Student: The target is an alpha/beta hydrolase from Synechococcales: MPLRFGIAPIQTSAQRLAGHIEAAFGAREPIDILGFSMGGVIARTWIQQMGGHARTRRFLSLGSPQQGTLTAQPWPRRPLAGIADLKLGSALLRQLNADLSPLRDIDCCSYGTACDLMVVPGWHGVLPIGPRRMLPVWSHQQLLRHPAALDPLVADLLRP

The starting minibinder is: GIEIEFNSKRFPRTPAVEDFERLAIRIARRVGRERPAKILIVQPADDPDDPFAILVAPIRISN

Modelled complex:
């Protein structure tokens, strides 16, 4: 089943992410985060709801449906709870958007493409704060593969 | 040379990991020897027990 990443609720996946981060980096080291697609909403949930803000220096959101996506609307919560969390107006997204204070001191930037069929409309792929960049690529997957997306992304990841 | 650390022991190798390896190499070409912060890359993975892939890139450039 090609949507198996969408079975777990995003908050459950963010709890698992927290465990992986602690195992990999310990409890205190500052990190930069790049979240792709659903991974950007999982990371945002960890940052805003699970203490991640205390150690996140930079958060780059790449093709992530941070304001929800019409592409999620036809899929049922059972068995696809993670996909349902990305619907327009989902409880999760309303909670994340209601309190942006954990993001205030984080260097946030959002990246997307007008041609993204996974984030519809395309401007829903942006965080509510920080600079926003539309990249000249033709598909959701090209955001992670095409040099026209990767070169500016890498430059921003490496900004001092 | 460039040394890139991945959390590969906890991170099964998939086509998505190959995409992140290319990204990590592109990062390493522009980075000095060490960075003050470590980069965490989070993407969905097609695995119901671990629905996202994490690529940890504490990037070090040797030579």
């Amino acid at each position: 089943m090609p949507l198996r990443f969408g079975i777990a609720p995003i908050q459950t996946s963010a709890q698992r992410l927290a465990g992986h981060i602690e195992a990999a980096f310990g409890a205190r080291e500052p990190i930069d985060i790049l979240g792709f697609s659903m991974g950007g909403v999982i990371a945002r949930t960890w940052i805003q709801q699970m203490g991640g803000h205390a150690r996140t220096r930079r958060f780059l959101s790449l093709g992530s449906p941070q304001q929800g996506t019409l592409t999620a609307q036809p899929w049922p919560r059972r068995p696809l709870a993670g996909i349902a969390d990305l619907k327009l107006g989902s409880a999760l997204l309303r909670q994340l958007n209601a309190d942006l204070s954990p993001l205030r001191d984080i260097d946030c930037c959002s990246y997307g493409t007008a041609c993204d069929l996974m984030v519809v409309p395309g401007w829903h792929g942006v965080l509510p704060i920080g600079p926003r960049r539309m990249l000249p690529v033709w598909s959701h997957q090209q955001l992670l593969r095409h040099p026209a997306a990767l070169d500016p992304l890498v430059a921003d990841l490496l900004r001092p | 040379g460039i040394e890139i650390e991945f959390n590969s022991k906890r991170f099964p190798r998939t086509p998505a990991v190959e995409d992140f390896e290319r990204l990590a190499i592109r990062i390493a070409r522009r980075v000095g020897r060490e960075r003050p912060a470590k980069i965490l890359i989070v993407q969905p993975a097609d695995d119901p027990d671990d629905p996202f892939a994490i690529l940890v890139a504490p990037i070090r450039i040797s030579n």

Every structure and binding outcome here is computed, not measured.

What happens in the mutant combining p.Ile27Val and p.Arg35Trp?

Tutor: Predicted binding is essentially unchanged, so neither edit is kept. In the binder's helix, Val27 still touches target Val154 but no longer reaches Leu158. Trp35, in a loop, escapes the like charges of target Arg57 and Arg58 but loses a hydrogen bond to the target's backbone. These effects may cancel.

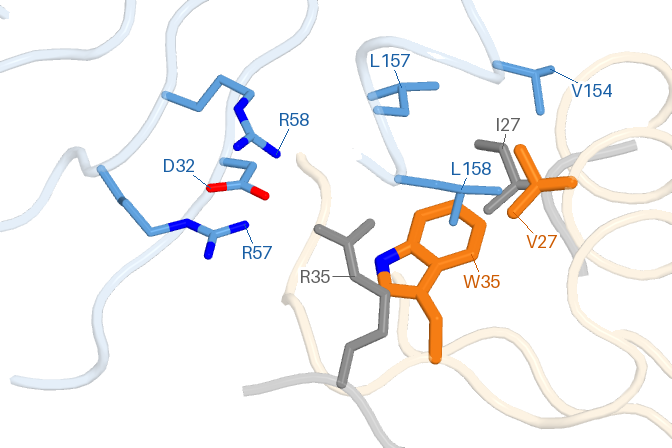
Edits p.Ile27Val and p.Arg35Trp near target Arg57, Arg58, Val154 and Leu158, with old side chains gray, new ones orange and target residues blue. Throughout, dashed lines are the polar contacts of just the one model drawn; the text goes by what most predictions agree on, which may be fewer bonds.

Student: What about p.Ala45Ser?

Tutor: The predicted effect is neutral, and Ala45 stays. This loop residue only grazes target Phe5, and serine adds merely a brush with target Arg4.

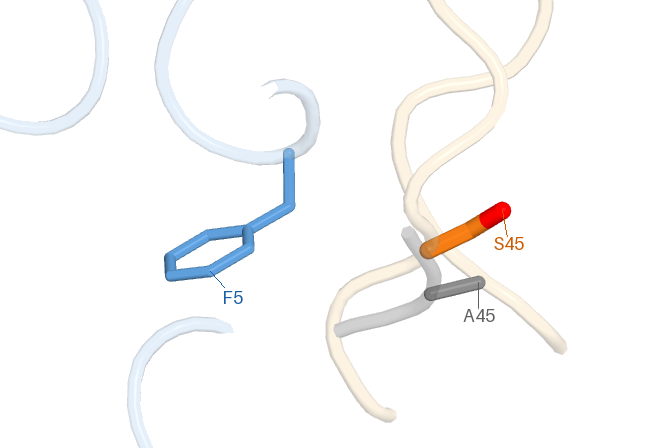
Edit p.Ala45Ser beside target Phe5.

Student: And p.Ile27Arg?

Tutor: Predicted binding is stronger, making this the running best. Arginine keeps the contacts with target Val154 and Leu158 and adds Ala155, plausibly through its long hydrocarbon stem. The binder also shifts, bringing its Phe11 and Phe20 against the target, so the gain may not be local.

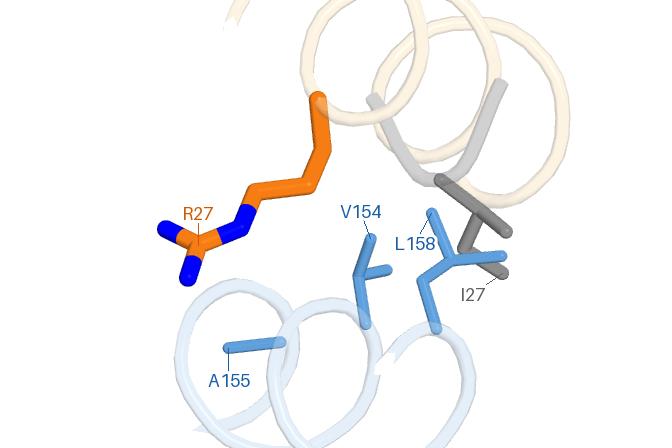
Edit p.Ile27Arg near target Val154, Ala155 and Leu158, with the old binder overlaid on the new pose.

Student: How does p.Ile39Arg fare?

Tutor: It is predicted to weaken binding sharply and is discarded. Ile39, on the binder's second strand, rests against target Leu157. With arginine, no reliable bound arrangement emerges, perhaps because a long, charged side chain fits poorly in that nonpolar spot.

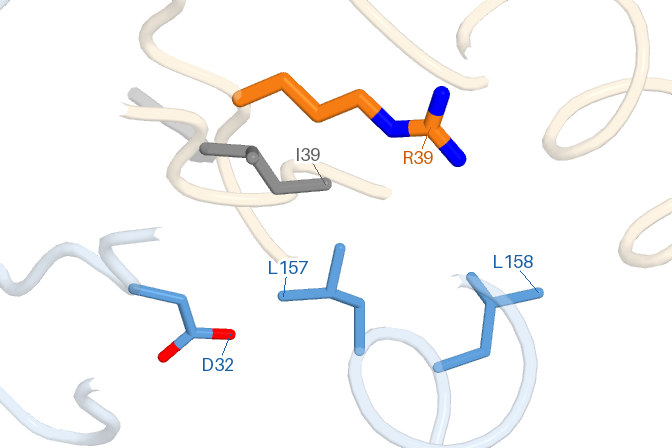
Edit p.Ile39Arg near target Asp32, Leu157 and Leu158.

Student: What does p.Val42Thr do?

Tutor: The edit is computed to be unfavorable, so Val42 stays. Its backbone pairs with target Leu34 and Phe36, extending the target's sheet, while its side chain meets target Leu17 and Gly39. Threonine preserves all this and adds a hydrogen bond to the Gly39 backbone, which probably fails to repay the cost of taking a hydroxyl out of water.

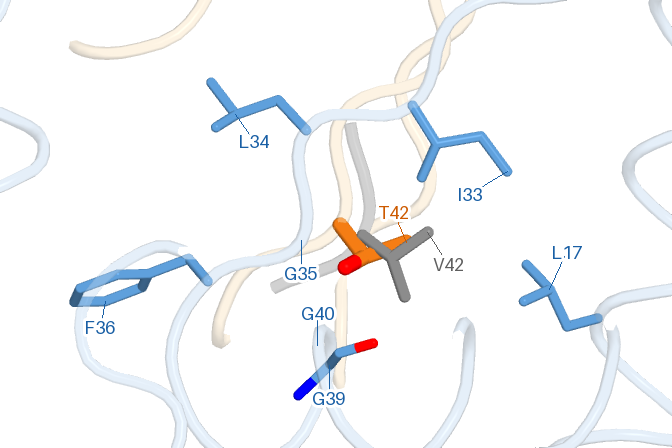
Edit p.Val42Thr among target Leu17, Leu34, Phe36 and Gly39.

Student: What comes of p.Ile54Lys?

Tutor: Predicted binding is weaker, and the edit is dropped. In the running best, Ile54 on the third strand lies against target Leu3, Phe5 and Ile42 and forms a backbone hydrogen bond with Leu3. Lysine holds no lasting contact and the binder moves, suggesting that this patch prefers a hydrophobic partner.

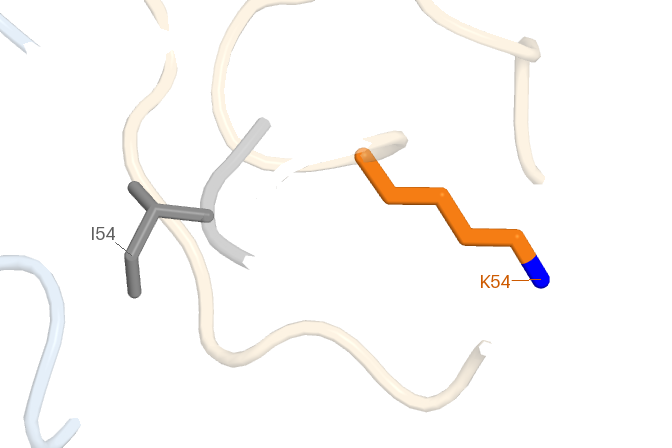
Edit p.Ile54Lys, with the old binder overlaid on the new pose and no target residue near enough to draw.

Student: And p.Ala53Asp?

Tutor: Predicted binding holds about level, so Ala53 remains. Alanine only skims the target's N-terminal residues, whereas aspartate touches target Phe5 and hydrogen-bonds to its backbone. Elsewhere, binder Arg33 lets go of target Leu158, which may offset that gain.

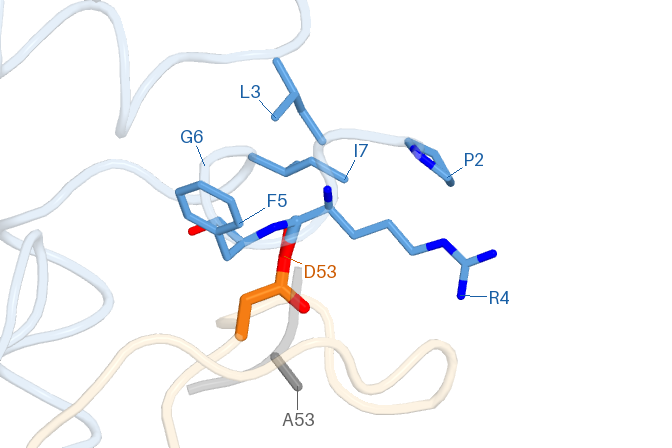
Edit p.Ala53Asp beside target Pro2 through Ile7.

Student: How about p.Val42Phe?

Tutor: The predicted effect is strongly negative, and valine is retained. The mutant has no dependable placement on the target. The space by target Leu17 and Gly39 is probably too tight for a ring, and crowding there could pry the paired strands apart.

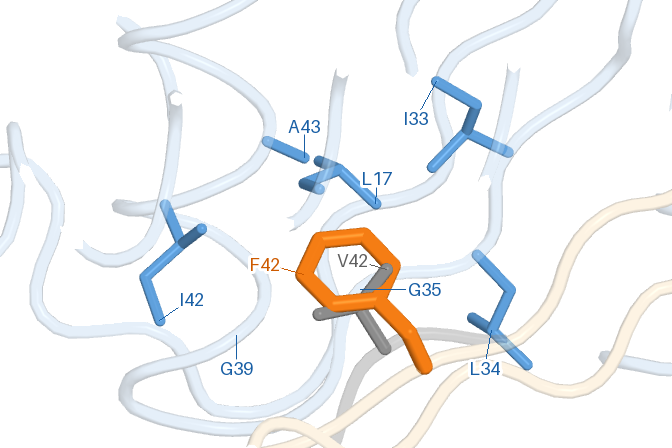
Edit p.Val42Phe among target Leu17, Leu34, Gly39 and Ile42.

Student: What happens with p.Gln43Leu?

Tutor: This is predicted to weaken binding, so it is left out. Both side chains at this strand position touch target Phe36 and Leu144, so the local contacts don't explain the loss. The binder does shift, and its Arg27 and Arg33 lose contacts with the target.

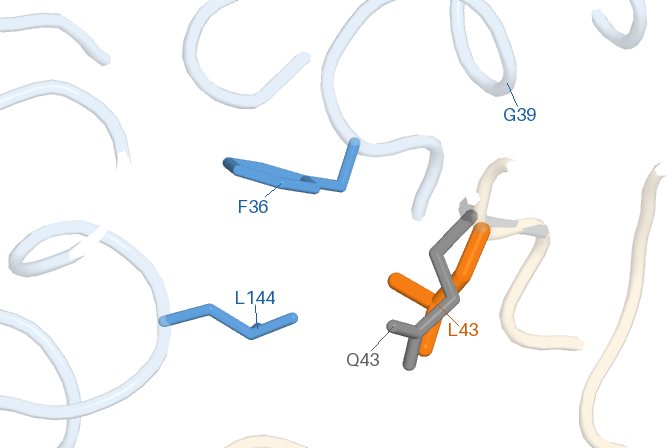
Edit p.Gln43Leu near target Phe36, Gly39 and Leu144.

Student: And p.Phe52His?

Tutor: Predicted binding is much stronger, and this mutant becomes the running best. Phe52, in a binder loop, lay against target Phe5, Ile7 and Leu80, with a backbone hydrogen bond to Phe5. His52 instead touches target Ala8, and its backbone hydrogen-bonds to target Arg16. Binder Asp46 also gains a salt bridge with target Arg4. A more polar residue may let the loop settle more favorably.

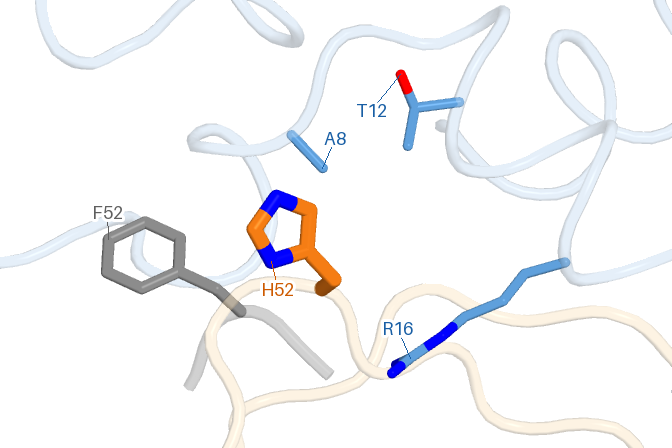
Edit p.Phe52His near target Ala8, Thr12 and Arg16, with the old binder overlaid on the new pose.

Student: What about p.Arg27Ile together with p.Arg33Ala?

Tutor: The pair is computed to be favorable, and both edits enter the running best. The restored Ile27 meets target Leu157, where arginine touched Val154, Ala155 and Leu158. Ala33 gives up a hydrogen bond to the Leu158 backbone and makes no stable contact. Further along the helix, binder Asp19 gains a salt bridge with target Arg145, and binder Arg26 bonds to that residue's backbone. The helix may sit better, but neither edit can be credited alone.

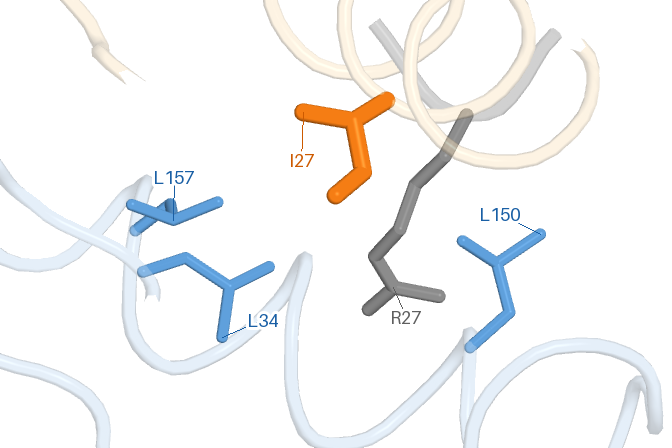
Edit p.Arg27Ile near target Leu34, Leu150 and Leu157, with the old binder overlaid on the new pose.

Student: How does p.Arg60Ile do?

Tutor: Predicted binding scarcely moves, so Arg60 stays. Isoleucine at this third-strand position keeps the contact with target Phe25 but loses the hydrogen bond to the backbone of target Ala24, which appears dispensable.

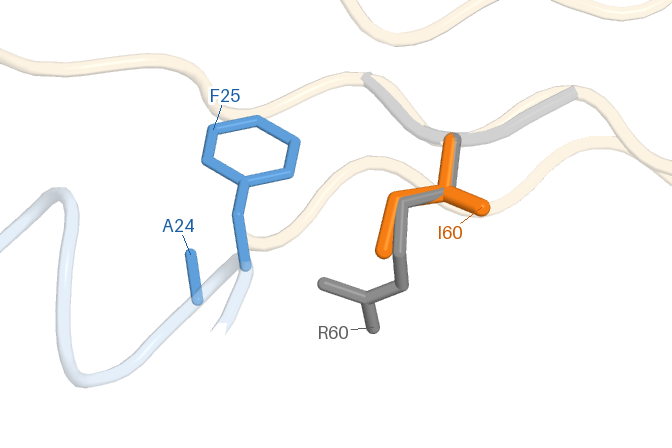
Edit p.Arg60Ile beside target Ala24 and Phe25.

Student: And p.Val42Ile?

Tutor: The edit is computed to be neutral and is not adopted. Isoleucine preserves valine's strand pairing and side-chain contacts, and also reaches the target's own Ile42. Considering threonine and phenylalanine too, the site seems to suit a modest, branched, nonpolar residue.

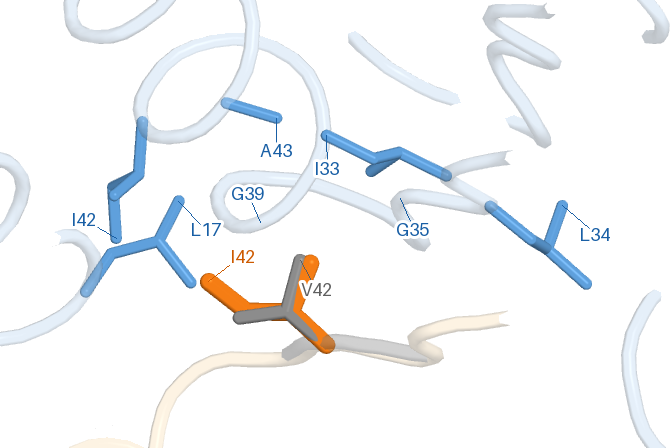
Edit p.Val42Ile among target Leu17, Leu34, Gly39 and Ile42.

Student: What does p.His52Gly do?

Tutor: Predicted binding is about the same, and His52 remains. Histidine now touches target Ala8, Thr12 and Arg16, and glycine trades those contacts for a backbone hydrogen bond to target Ser13. The earlier gain may therefore owe more to removing phenylalanine than to adding histidine.

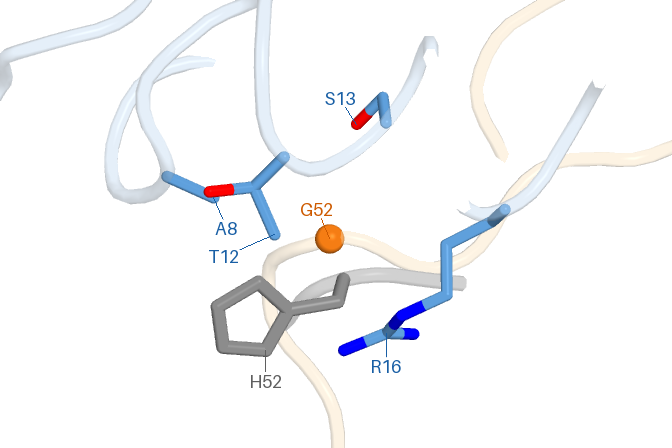
Edit p.His52Gly near target Ala8, Thr12, Ser13 and Arg16.

Student: What about p.Glu5Lys?

Tutor: There is no appreciable predicted effect, so Glu5 is kept. It hardly reaches target Ala24, and lysine makes no persistent contact, so charge here probably matters little.

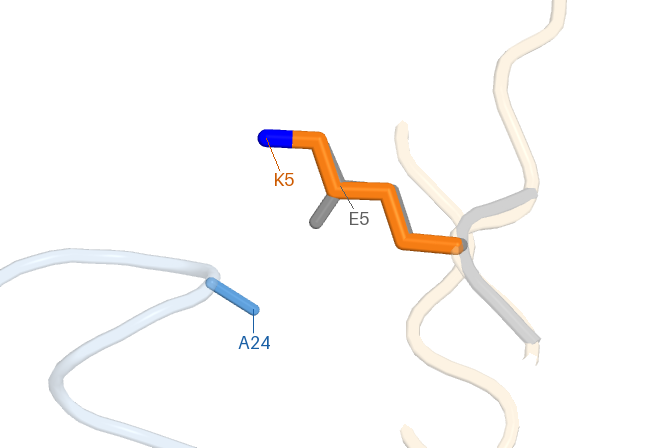
Edit p.Glu5Lys near target Ala24.

Student: And p.Ile41Leu?

Tutor: Predicted binding is far weaker, and Ile41 stays. Both residues touch target Leu34, and the only contact lost is between binder Leu40 and target Leu17, which hardly explains so large a drop. Isoleucine branches next to the backbone and favors strands more than leucine does, so it may help hold the pairing strand in shape.

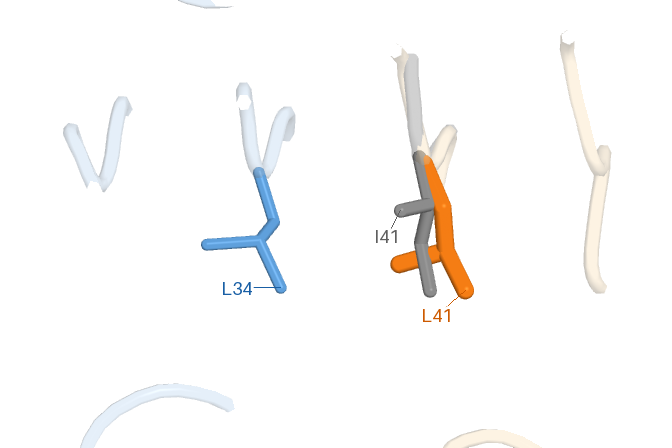
Edit p.Ile41Leu beside target Leu34.

Student: Which design is best overall?

Tutor: The one carrying p.Arg33Ala and p.Phe52His, with position 27 back to isoleucine. Its modelled interface is confident, and its predicted binding is much stronger than that of the starting design.

Its sequence is: GIEIEFNSKRFPRTPAVEDFERLAIRIARRVGAERPAKILIVQPADDPDDPHAILVAPIRISN

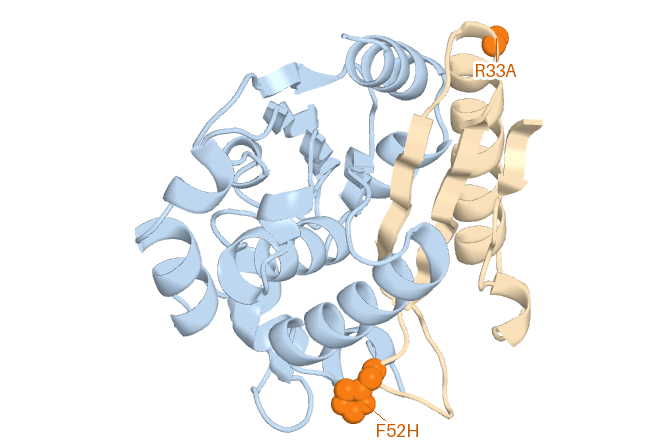
The whole final complex, with the target pale blue, the binder pale orange and side chains that differ from the start as orange spheres.

Student: What does this target want from a binder?

Tutor: Chiefly, the predictions favor a strand, binder Lys38 to Pro44, that pairs with the backbone of target Asp32, Leu34 and Phe36. They favor isoleucine at binder positions 39 and 41, valine or isoleucine at 42, and glutamine at 43, while binder Leu40 covers target Leu17, Ile21 and Phe25.

On one side, the modelled binder helix lays Leu23, Ile27 and Val31 against target Leu144, Leu157 and Leu158, flanked by salt bridges from binder Asp19 to target Arg145 and binder Arg30 to target Asp151. Position 27 can also take arginine, depending on context. On the other side, the predictions favor a hydrophobic binder residue at 54, which ends up against target Arg16, Leu17 and His20, and histidine or glycine at 52. The substitutions tried at binder positions 5, 45, 53 and 60 make little difference.

The predictions argue against arginine at 39, lysine at 54, threonine or phenylalanine at 42, phenylalanine at 52, and leucine at 41 or 43. Along the pairing strand, even a conservative swap can be costly.